# Substitutions in an antibody Fv modelled against a PadR family regulator

The target was a PadR family transcriptional regulator from Ignisphaera aggregans.

Target sequence: MARKAKYSWLRNLILAILATGSDIHGYIIYKKIENVVGEKWKPSIGTFYRVLVKLREEGLIECYRQNRRNICRITDKGIDYILSNIASHLPKFIGILSEILSAYKQILNSKKMEMPLEIKVKLNRLIEVLSTENHKKFKNS

Starting Fv, with heavy (H:) and light (L:) chains each numbered sequentially: VH: QVQLQESGPGLVAPSQSLSITCTVSGFSLTRYDVNWVRQPPGKGLEWLGMIYLGGKTDYNSALKSRLSISKDNSKSQVFLKMNSLHTDDTARYYCAREGLIPMDYWGQGTTVTVSS VL: DIVLTQSPASLSASVGETVTITCRASGNIDDELAWYQQKQGKSPQLLVYYADSLEDGVPSRFSGSGSGTQYSLKINSLQPDDFGSYYCQHLGDPPTFGGGTKLEIK

Modelled complex:
Amino acid sequence: MARKAKYSWLRNLILAILATGSDIHGYIIYKKIENVVGEKWKPSIGTFYRVLVKLREEGLIECYRQNRRNICRITDKGIDYILSNIASHLPKFIGILSEILSAYKQILNSKKMEMPLEIKVKLNRLIEVLSTENHKKFKNS
Amino acid sequence: QVQLQESGPGLVAPSQSLSITCTVSGFSLTRYDVNWVRQPPGKGLEWLGMIYLGGKTDYNSALKSRLSISKDNSKSQVFLKMNSLHTDDTARYYCAREGLIPMDYWGQGTTVTVSS
Amino acid sequence: DIVLTQSPASLSASVGETVTITCRASGNIDDELAWYQQKQGKSPQLLVYYADSLEDGVPSRFSGSGSGTQYSLKINSLQPDDFGSYYCQHLGDPPTFGGGTKLEIK
Repeated sequence: MARKAKYSWLRNLILAILATGSDIHGYIIYKKIENVVGEKWKPSIGTFYRVLVKLREEGLIECYRQNRRNICRITDKGIDYILSNIASHLPKFIGILSEILSAYKQILNSKKMEMPLEIKVKLNRLIEVLSTENHKKFKNS
Repeated sequence: QVQLQESGPGLVAPSQSLSITCTVSGFSLTRYDVNWVRQPPGKGLEWLGMIYLGGKTDYNSALKSRLSISKDNSKSQVFLKMNSLHTDDTARYYCAREGLIPMDYWGQGTTVTVSS
Repeated sequence: DIVLTQSPASLSASVGETVTITCRASGNIDDELAWYQQKQGKSPQLLVYYADSLEDGVPSRFSGSGSGTQYSLKINSLQPDDFGSYYCQHLGDPPTFGGGTKLEIK
């Protein structure tokens, strides 16, 4: 139970990073993770590589070495895993996030407090992602 | 079940050449790199060079002029050749595989003595 | 090329003690460091990779730590089976080994 759930966010983030790129050096994947979760929450490099080993053993990624650096890419099985796993978890996470953010904004307004910069930056990134995908496809029903 | 096994000449005269074969099983040479490392008696470990899964090689710069590493993927064998041997080349010679985890499996090593 | 300096060169300790072996790099190696144990007459065995990750099957009383140019291997509750030599290794290009630390049990 705990072993299979351990680092599930890290597994999903690695797969997402590889799905949006092709053949990426391990160190670059790690730096992208650091940008997403920040210095405080980033895994150790060793933990990161341990998770990469597990993903390769499961056939979700492939890796090779070039100039002593590990270069990885997502497999078709890895893409199928993202689609299956994302479909089952995204509605819940988006729902929870929406309720928490609504309450947080209301509390900040009532106490006349500013939203912390770190949160604003992450929210602006989320808005940017949705706007790039959204201008053609999403219409309110 | 991953195994590496070195096989070498044992005793070699100075100025001659050394050839060692690393035979691997339990993994493919098309998916893992192989390093060569030596250890003189009573001394530490010295990296000699490596061959990448794609066949490119890198060598210890101090020894590069005397070293050649090659492989035969179909025979699961990696070859080390060292020319112009000195008595200082007396050592135990190891091959070790490398992938995402660095040098996780080593052979037992083969001792080469360079003596007249 | 990165030069690794291990200290101490040799160390005696009793069963049950905690020991620490250090490895200093001549420049920043960004956690690209491994630790190996070598028992007398045997091949090296990987203990720790990328500074702090234990190889499968290595007892949890072993731990690696450090960053930048300073790295350590710690052995808690030393067992008789732990004596031998320990080597750090830079994982970059070219890979280089430290000079080794001989751990002797009193």

Every structure and outcome below reflects a computer prediction of the interface, and none was measured in a laboratory.

## CDR-H3 and the target's helical face

Design 1 introduced H:Ile101→Leu in CDR-H3, where the isoleucine had rested against the target's Val53 (target residues carry no prefix). In the model, the substitution appeared to leave the Fv better at binding the target, and this design became the running best. Leucine kept the Val53 contact. Elsewhere, L:Tyr49 gained packing against Gly46 and a hydrogen bond to Arg50, and the H:Arg31 backbone bonded to Arg56, while H:Tyr52 lost its packing against Asn67 and Arg68. Moving the side-chain branch one carbon outward may have let the Fv settle more comfortably onto the helix.

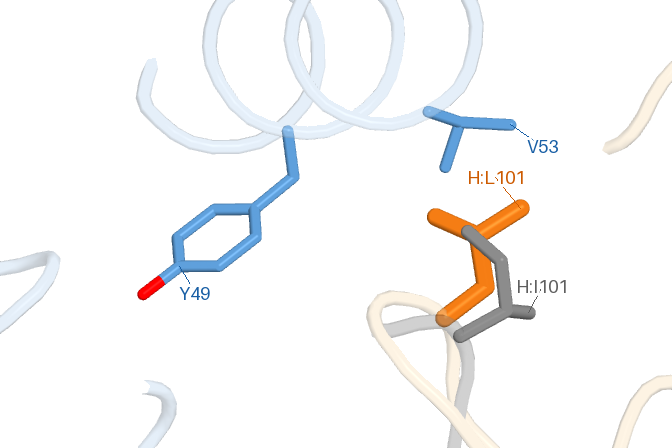
H:Ile101→Leu beside target Tyr49 and Val53, with the old side chain in gray, the new one in orange and target residues in blue. Throughout, dashed lines are the polar contacts of just the one model drawn; the text follows the consensus of the predictions, so the two can differ.

Design 2 carried H:Leu100→Val. This leucine had sat among Tyr49, Leu52, Val53 and Arg56 on the helix and Cys63 and Asn70 on the neighboring strands. The predicted effect was strongly detrimental, and the substitution was dropped. The variant could not be placed on the target with confidence, so no new contacts could be assigned. Valine is also hydrophobic but is shorter and branches next to the backbone, and it probably could not fill this pocket.

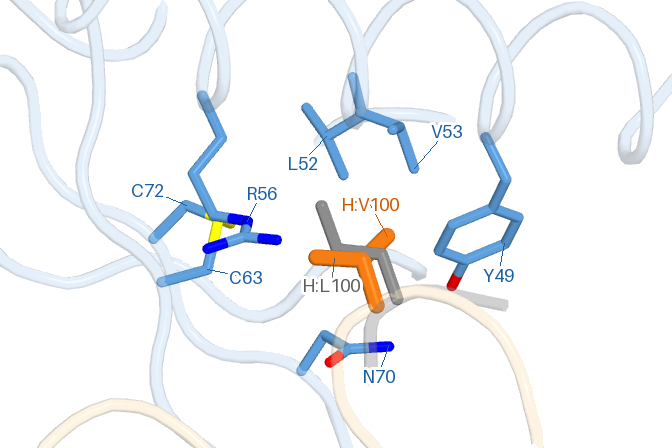
H:Leu100→Val with target Tyr49, Leu52, Val53, Arg56, Cys63, Asn70 and Cys72.

## CDR-H2, CDR-L2 and CDR-L3

Design 3 made the substitution H:Tyr52→Phe in CDR-H2. The tyrosine had lain against Arg65 and formed a hydrogen bond to the backbone of Arg68, in the loop joining the target's strands. In predicted binding, the variant fell far short of the running best and was discarded. No reliable binding geometry emerged. Phenylalanine differs only in lacking the hydroxyl, which suggested that the bond to the loop backbone was important and that a ring alone was insufficient.

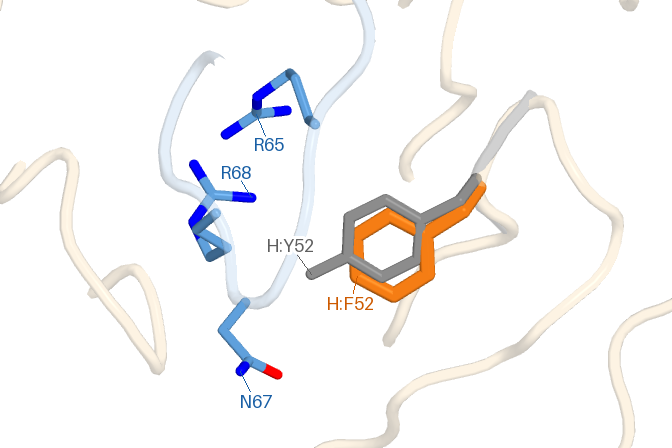
H:Tyr52→Phe, with the variant laid onto the earlier design's pose, beside target Arg65, Asn67 and Arg68.

Design 4 tested L:Tyr50→Lys in CDR-L2, where the aromatic ring had packed against Ile45 and Tyr49 of the target. The substitution made predicted binding much weaker and was not retained. The model left the placement of this variant uncertain. Lysine would have replaced a broad, flat surface with a flexible, charged chain, probably a poor match for a largely nonpolar patch.

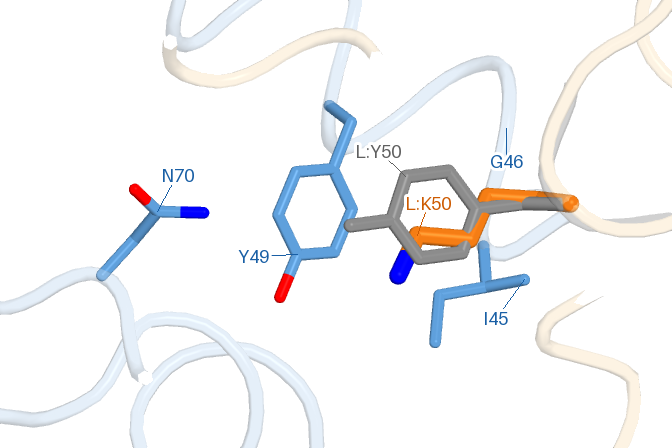
L:Tyr50→Lys with target Ile45, Gly46, Tyr49 and Asn70.

Design 5 carried L:Pro95→Lys in CDR-L3, replacing a proline that had touched Arg68. With this substitution, computed binding came out far weaker than for the running best, so the proline stayed. The complex was too uncertain for its contacts to be read. Lysine would have put a positive charge beside the arginine and removed a constraint on the shape of CDR-L3, and either change could have been responsible.

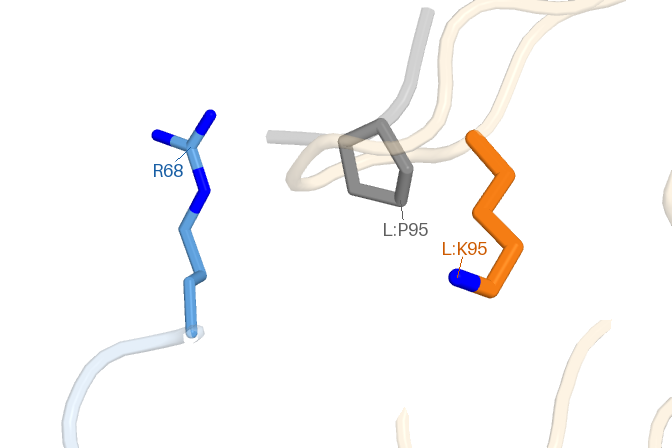
L:Pro95→Lys beside target Arg68.

Design 6 introduced L:Asp93→Glu at another CDR-L3 position that had packed against Arg68. The predicted interaction was essentially undisturbed, and the running best kept its aspartate. The glutamate only grazed Asn67 and Arg68. Neither acid formed a salt bridge with the arginine, so extending the negative charge by one methylene apparently offered nothing useful.

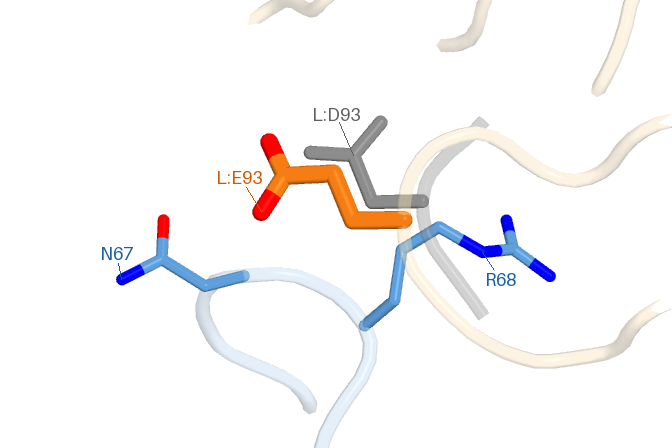
L:Asp93→Glu with target Asn67 and Arg68.

Design 7 tested L:Gly92→Ala next door, where the glycine backbone had been hydrogen-bonded to Arg68. In the model, the substitution appeared to leave the Fv much worse at binding, and it was rejected. No trustworthy arrangement of the complex was obtained. Alanine can make the same backbone bonds in principle, so its methyl group may have crowded the site or disfavored a backbone conformation that glycine adopts easily.

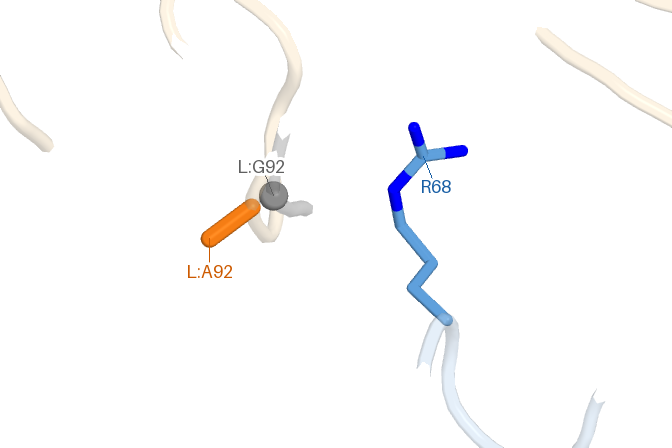
L:Gly92→Ala beside target Arg68.

Design 8 returned to CDR-H2 with H:Tyr52→Gln, again replacing the residue that lay against Arg65 and bonded to the Arg68 backbone. The prediction judged this detrimental, and tyrosine was kept. Glutamine bonded to the backbone of Asn67 instead, and H:Leu53 picked up contact with Arg65. However, H:Glu98 lost its salt bridge to Arg68, and H:Arg31 moved away from Arg56, losing its backbone hydrogen bond. Together with the larger penalty for phenylalanine, this suggested that a polar tip could preserve some hold on the loop, while tyrosine supplied both the tip and a ring to position it.

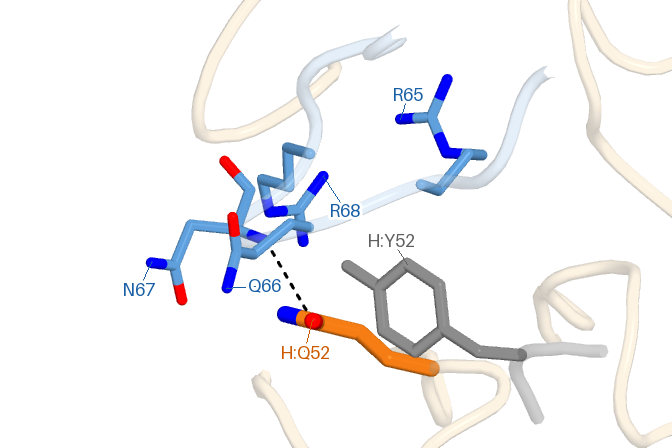
H:Tyr52→Gln with target Arg65, Gln66, Asn67 and Arg68.

## The Ile45 patch and CDR-H1

Design 9 carried L:Asp31→Gln in CDR-L1, where the aspartate had pressed against Ile45. The variant outperformed the running best in predicted binding and took its place, with H:Leu101 carried forward. Glutamine made only marginal contact with Ile45, and a salt bridge appeared elsewhere, between L:Glu55 and Arg50. Since the new side chain touched so little, the benefit may have come from removing a charge beside a hydrophobic residue, where a carboxylate would lose water without gaining a partner.

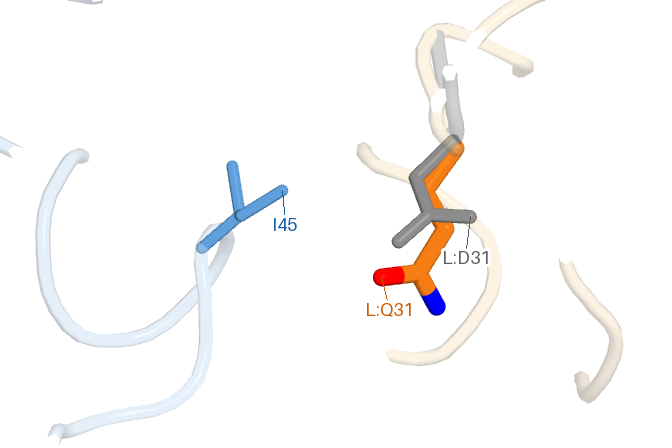
L:Asp31→Gln beside target Ile45.

Design 10 introduced L:Tyr50→Met, replacing the ring that lay on Ile45 and Tyr49. The substitution made modelled binding far weaker and was discarded. As with lysine, the position of the Fv on the target was not reliably defined. Methionine is uncharged and hydrophobic, so charge alone could not explain both results. The site more likely needed the shape and rigidity of tyrosine, although no variant separated the ring's role from that of the hydroxyl.

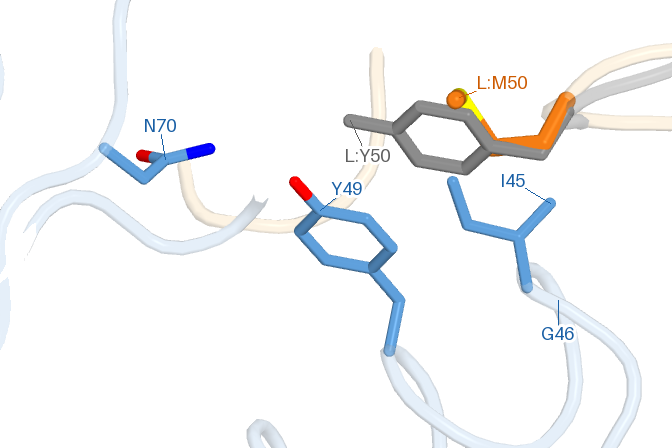
L:Tyr50→Met with target Ile45, Gly46, Tyr49 and Asn70.

Design 11 tested H:Arg31→Phe in CDR-H1. In the running best, this arginine formed a salt bridge with Glu62 and packed against Arg56, to which its backbone was also hydrogen-bonded, although the two positive charges lay close together. With phenylalanine, predicted binding came out weaker than for the running best, so arginine remained. Only the backbone bond survived. The salt bridge and packing were apparently worth more than relief from the repulsion.

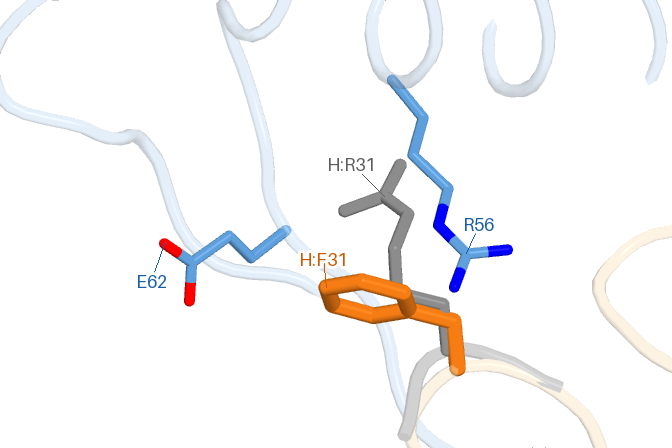
H:Arg31→Phe with target Arg56 and Glu62.

## CDR-L3 and the Asn67–Arg68 loop

Design 12 applied L:Pro95→Lys to the running best, which now contained L:Gln31 and still had the proline against Arg68. The predicted interaction was severely undermined, and the substitution was again dropped. This variant also lacked a dependable pose. The repeat indicated that the change in CDR-L1 did not offset the likely cost of a flexible, positive residue at this position.

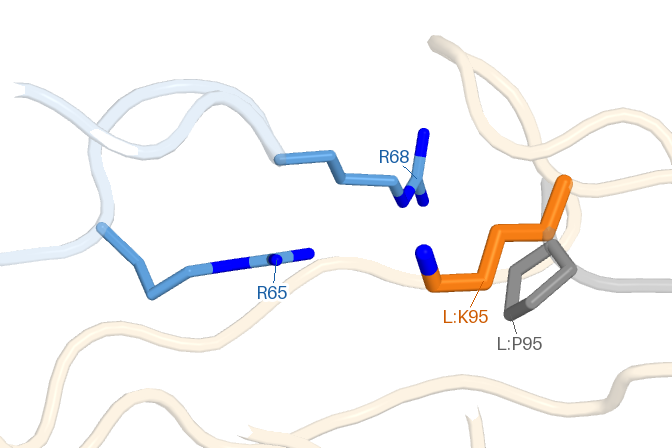
L:Pro95→Lys with target Arg65 and Arg68.

Design 13 carried L:Asp93→Asn, exchanging the carboxylate that packed against Arg68 for an amide of similar size. In the model, this appeared to leave the Fv better at binding, and the design became the running best. Asparagine kept the Arg68 contact, packed against Asn67 and formed a hydrogen bond with it, while H:Lys56 lost its own bond to Asn67. An amide can donate as well as accept hydrogen bonds, which may explain why it suited this loop better than either aspartate or glutamate, despite the nearby positive charge.

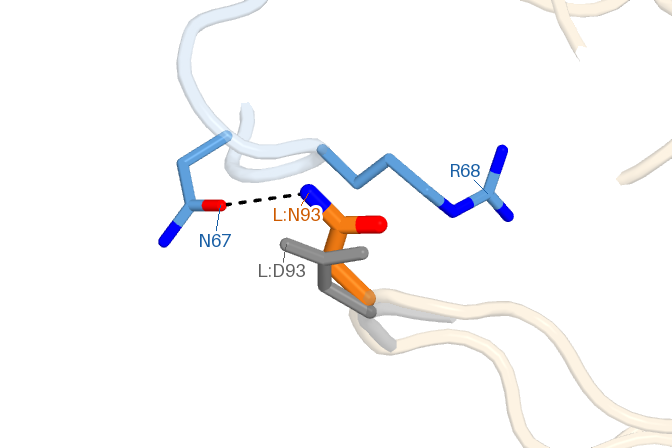
L:Asp93→Asn with target Asn67 and Arg68.

## CDR-H3 and CDR-L1

Design 14 introduced H:Leu100→Ala in the pocket lined by Tyr49, Leu52, Val53, Arg56, Cys63 and Asn70. The computed effect was highly detrimental, and leucine was retained. The model could not settle on a convincing complex. A methyl group would have left most of the pocket empty, consistent with the inference from valine that this position depended on the reach and bulk of leucine.

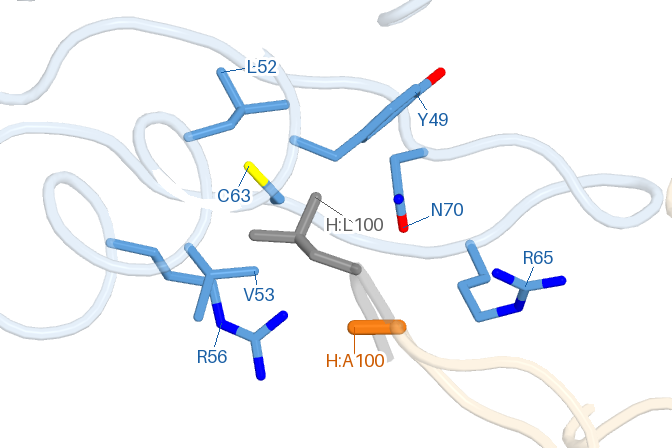
H:Leu100→Ala with target Tyr49, Leu52, Val53, Arg56, Cys63, Arg65 and Asn70.

Design 15 tested L:Asp30→Glu in CDR-L1, where the aspartate had only brushed Ile45. The variant's predicted binding paralleled that of the running best, and it was not adopted. Glutamate was similarly remote from Ile45. A conservative change at the rim of the interface probably had little to alter.

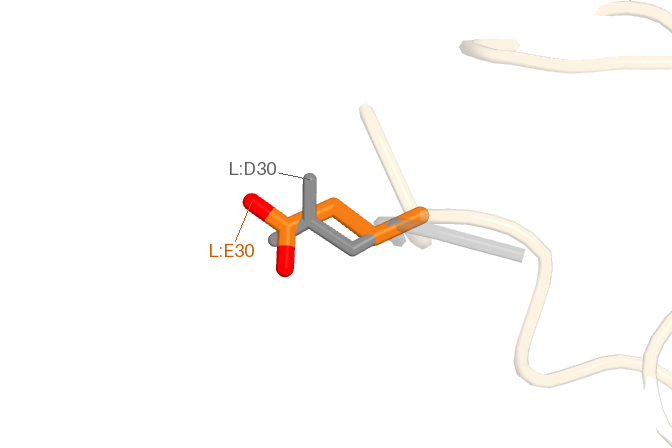
L:Asp30→Glu, with no target residue close enough to be drawn.

Design 16 carried H:Gly99→Asn, immediately before H:Leu100 in CDR-H3. The glycine had made only glancing contact with Arg65 and Asn70. The substitution made predicted binding much weaker and was rejected. Asparagine packed against Val53 and hydrogen-bonded to Arg56, but the Fv shifted on the target. H:Asp33 gained a salt bridge with Arg56, H:Met50 met Arg65 and H:Tyr52 met Tyr64, while H:Arg31 lost its contacts with Arg56. The original arrangement probably needed the small size or backbone freedom of glycine, and the new contacts did not compensate for the displacement.

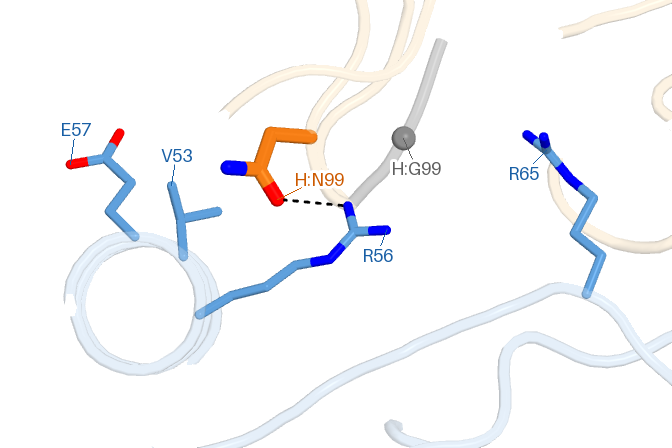
H:Gly99→Asn with target Val53, Arg56, Glu57 and Arg65.

Design 17 introduced L:Gln31→Asn, shortening a side chain that lay just within reach of Ile45. With this substitution, modelled binding came out about equal to the running best, and glutamine stayed. Asparagine likewise made little contact with Ile45. The similar behavior of the two amides fitted the idea that losing the original negative charge mattered more than side-chain length.

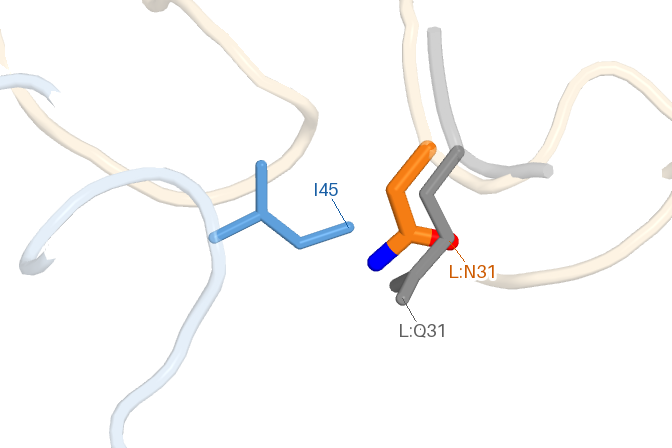
L:Gln31→Asn beside target Ile45.

## The resulting interface

The best design overall was design 13, which combined H:Ile101→Leu, L:Asp31→Gln and L:Asp93→Asn. Its interface was modelled with confidence, and it was predicted to bind far better than the starting Fv.

Final Fv: VH: QVQLQESGPGLVAPSQSLSITCTVSGFSLTRYDVNWVRQPPGKGLEWLGMIYLGGKTDYNSALKSRLSISKDNSKSQVFLKMNSLHTDDTARYYCAREGLLPMDYWGQGTTVTVSS VL: DIVLTQSPASLSASVGETVTITCRASGNIDQELAWYQQKQGKSPQLLVYYADSLEDGVPSRFSGSGSGTQYSLKINSLQPDDFGSYYCQHLGNPPTFGGGTKLEIK

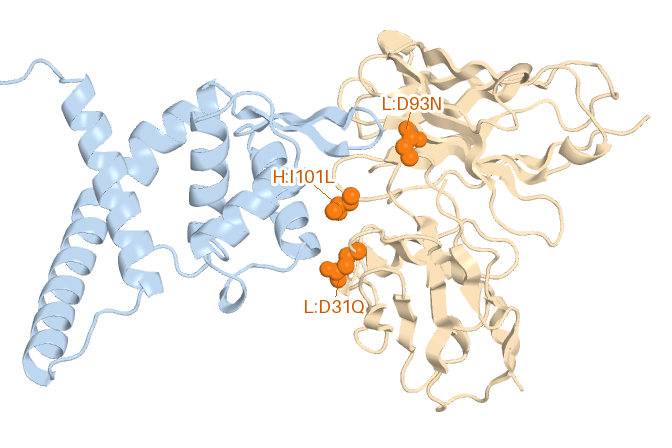
The whole final complex, with the target in pale blue, the Fv in pale orange and side chains that differ from the start as orange spheres.

On the target's helical face, the predictions favored leucine at H:100 to fill the pocket between helix and strands, leucine at H:101 against Val53, and glycine at H:99 beside them. The patch around Ile45 and Tyr49 called for tyrosine at L:50 and a neutral amide at L:31, whereas L:30 accepted either acid. At the other end of the helix, arginine at H:31 was preferred to phenylalanine, probably because it reached Glu62.

Around the target's Arg65, Asn67 and Arg68, the predictions favored tyrosine with its hydroxyl at H:52, glycine at L:92, asparagine at L:93 and proline at L:95. Acidic residues also met the target's arginines in the final model, with H:Asp33 and H:Glu98 at Arg65, H:Glu98 at Arg68, L:Glu32 at Arg69 and L:Asp56 at Arg50, although these were never substituted.

The changes to avoid, by these predictions, were shortening H:Leu100, replacing H:Tyr52 or L:Tyr50, adding a side chain at H:Gly99 or L:Gly92, and placing lysine at L:95 beside Arg68. Despite the target's many positive charges, negative charge was not favored everywhere, and at L:31 and L:93, where aspartate had no salt-bridge partner, an amide was predicted to bind better.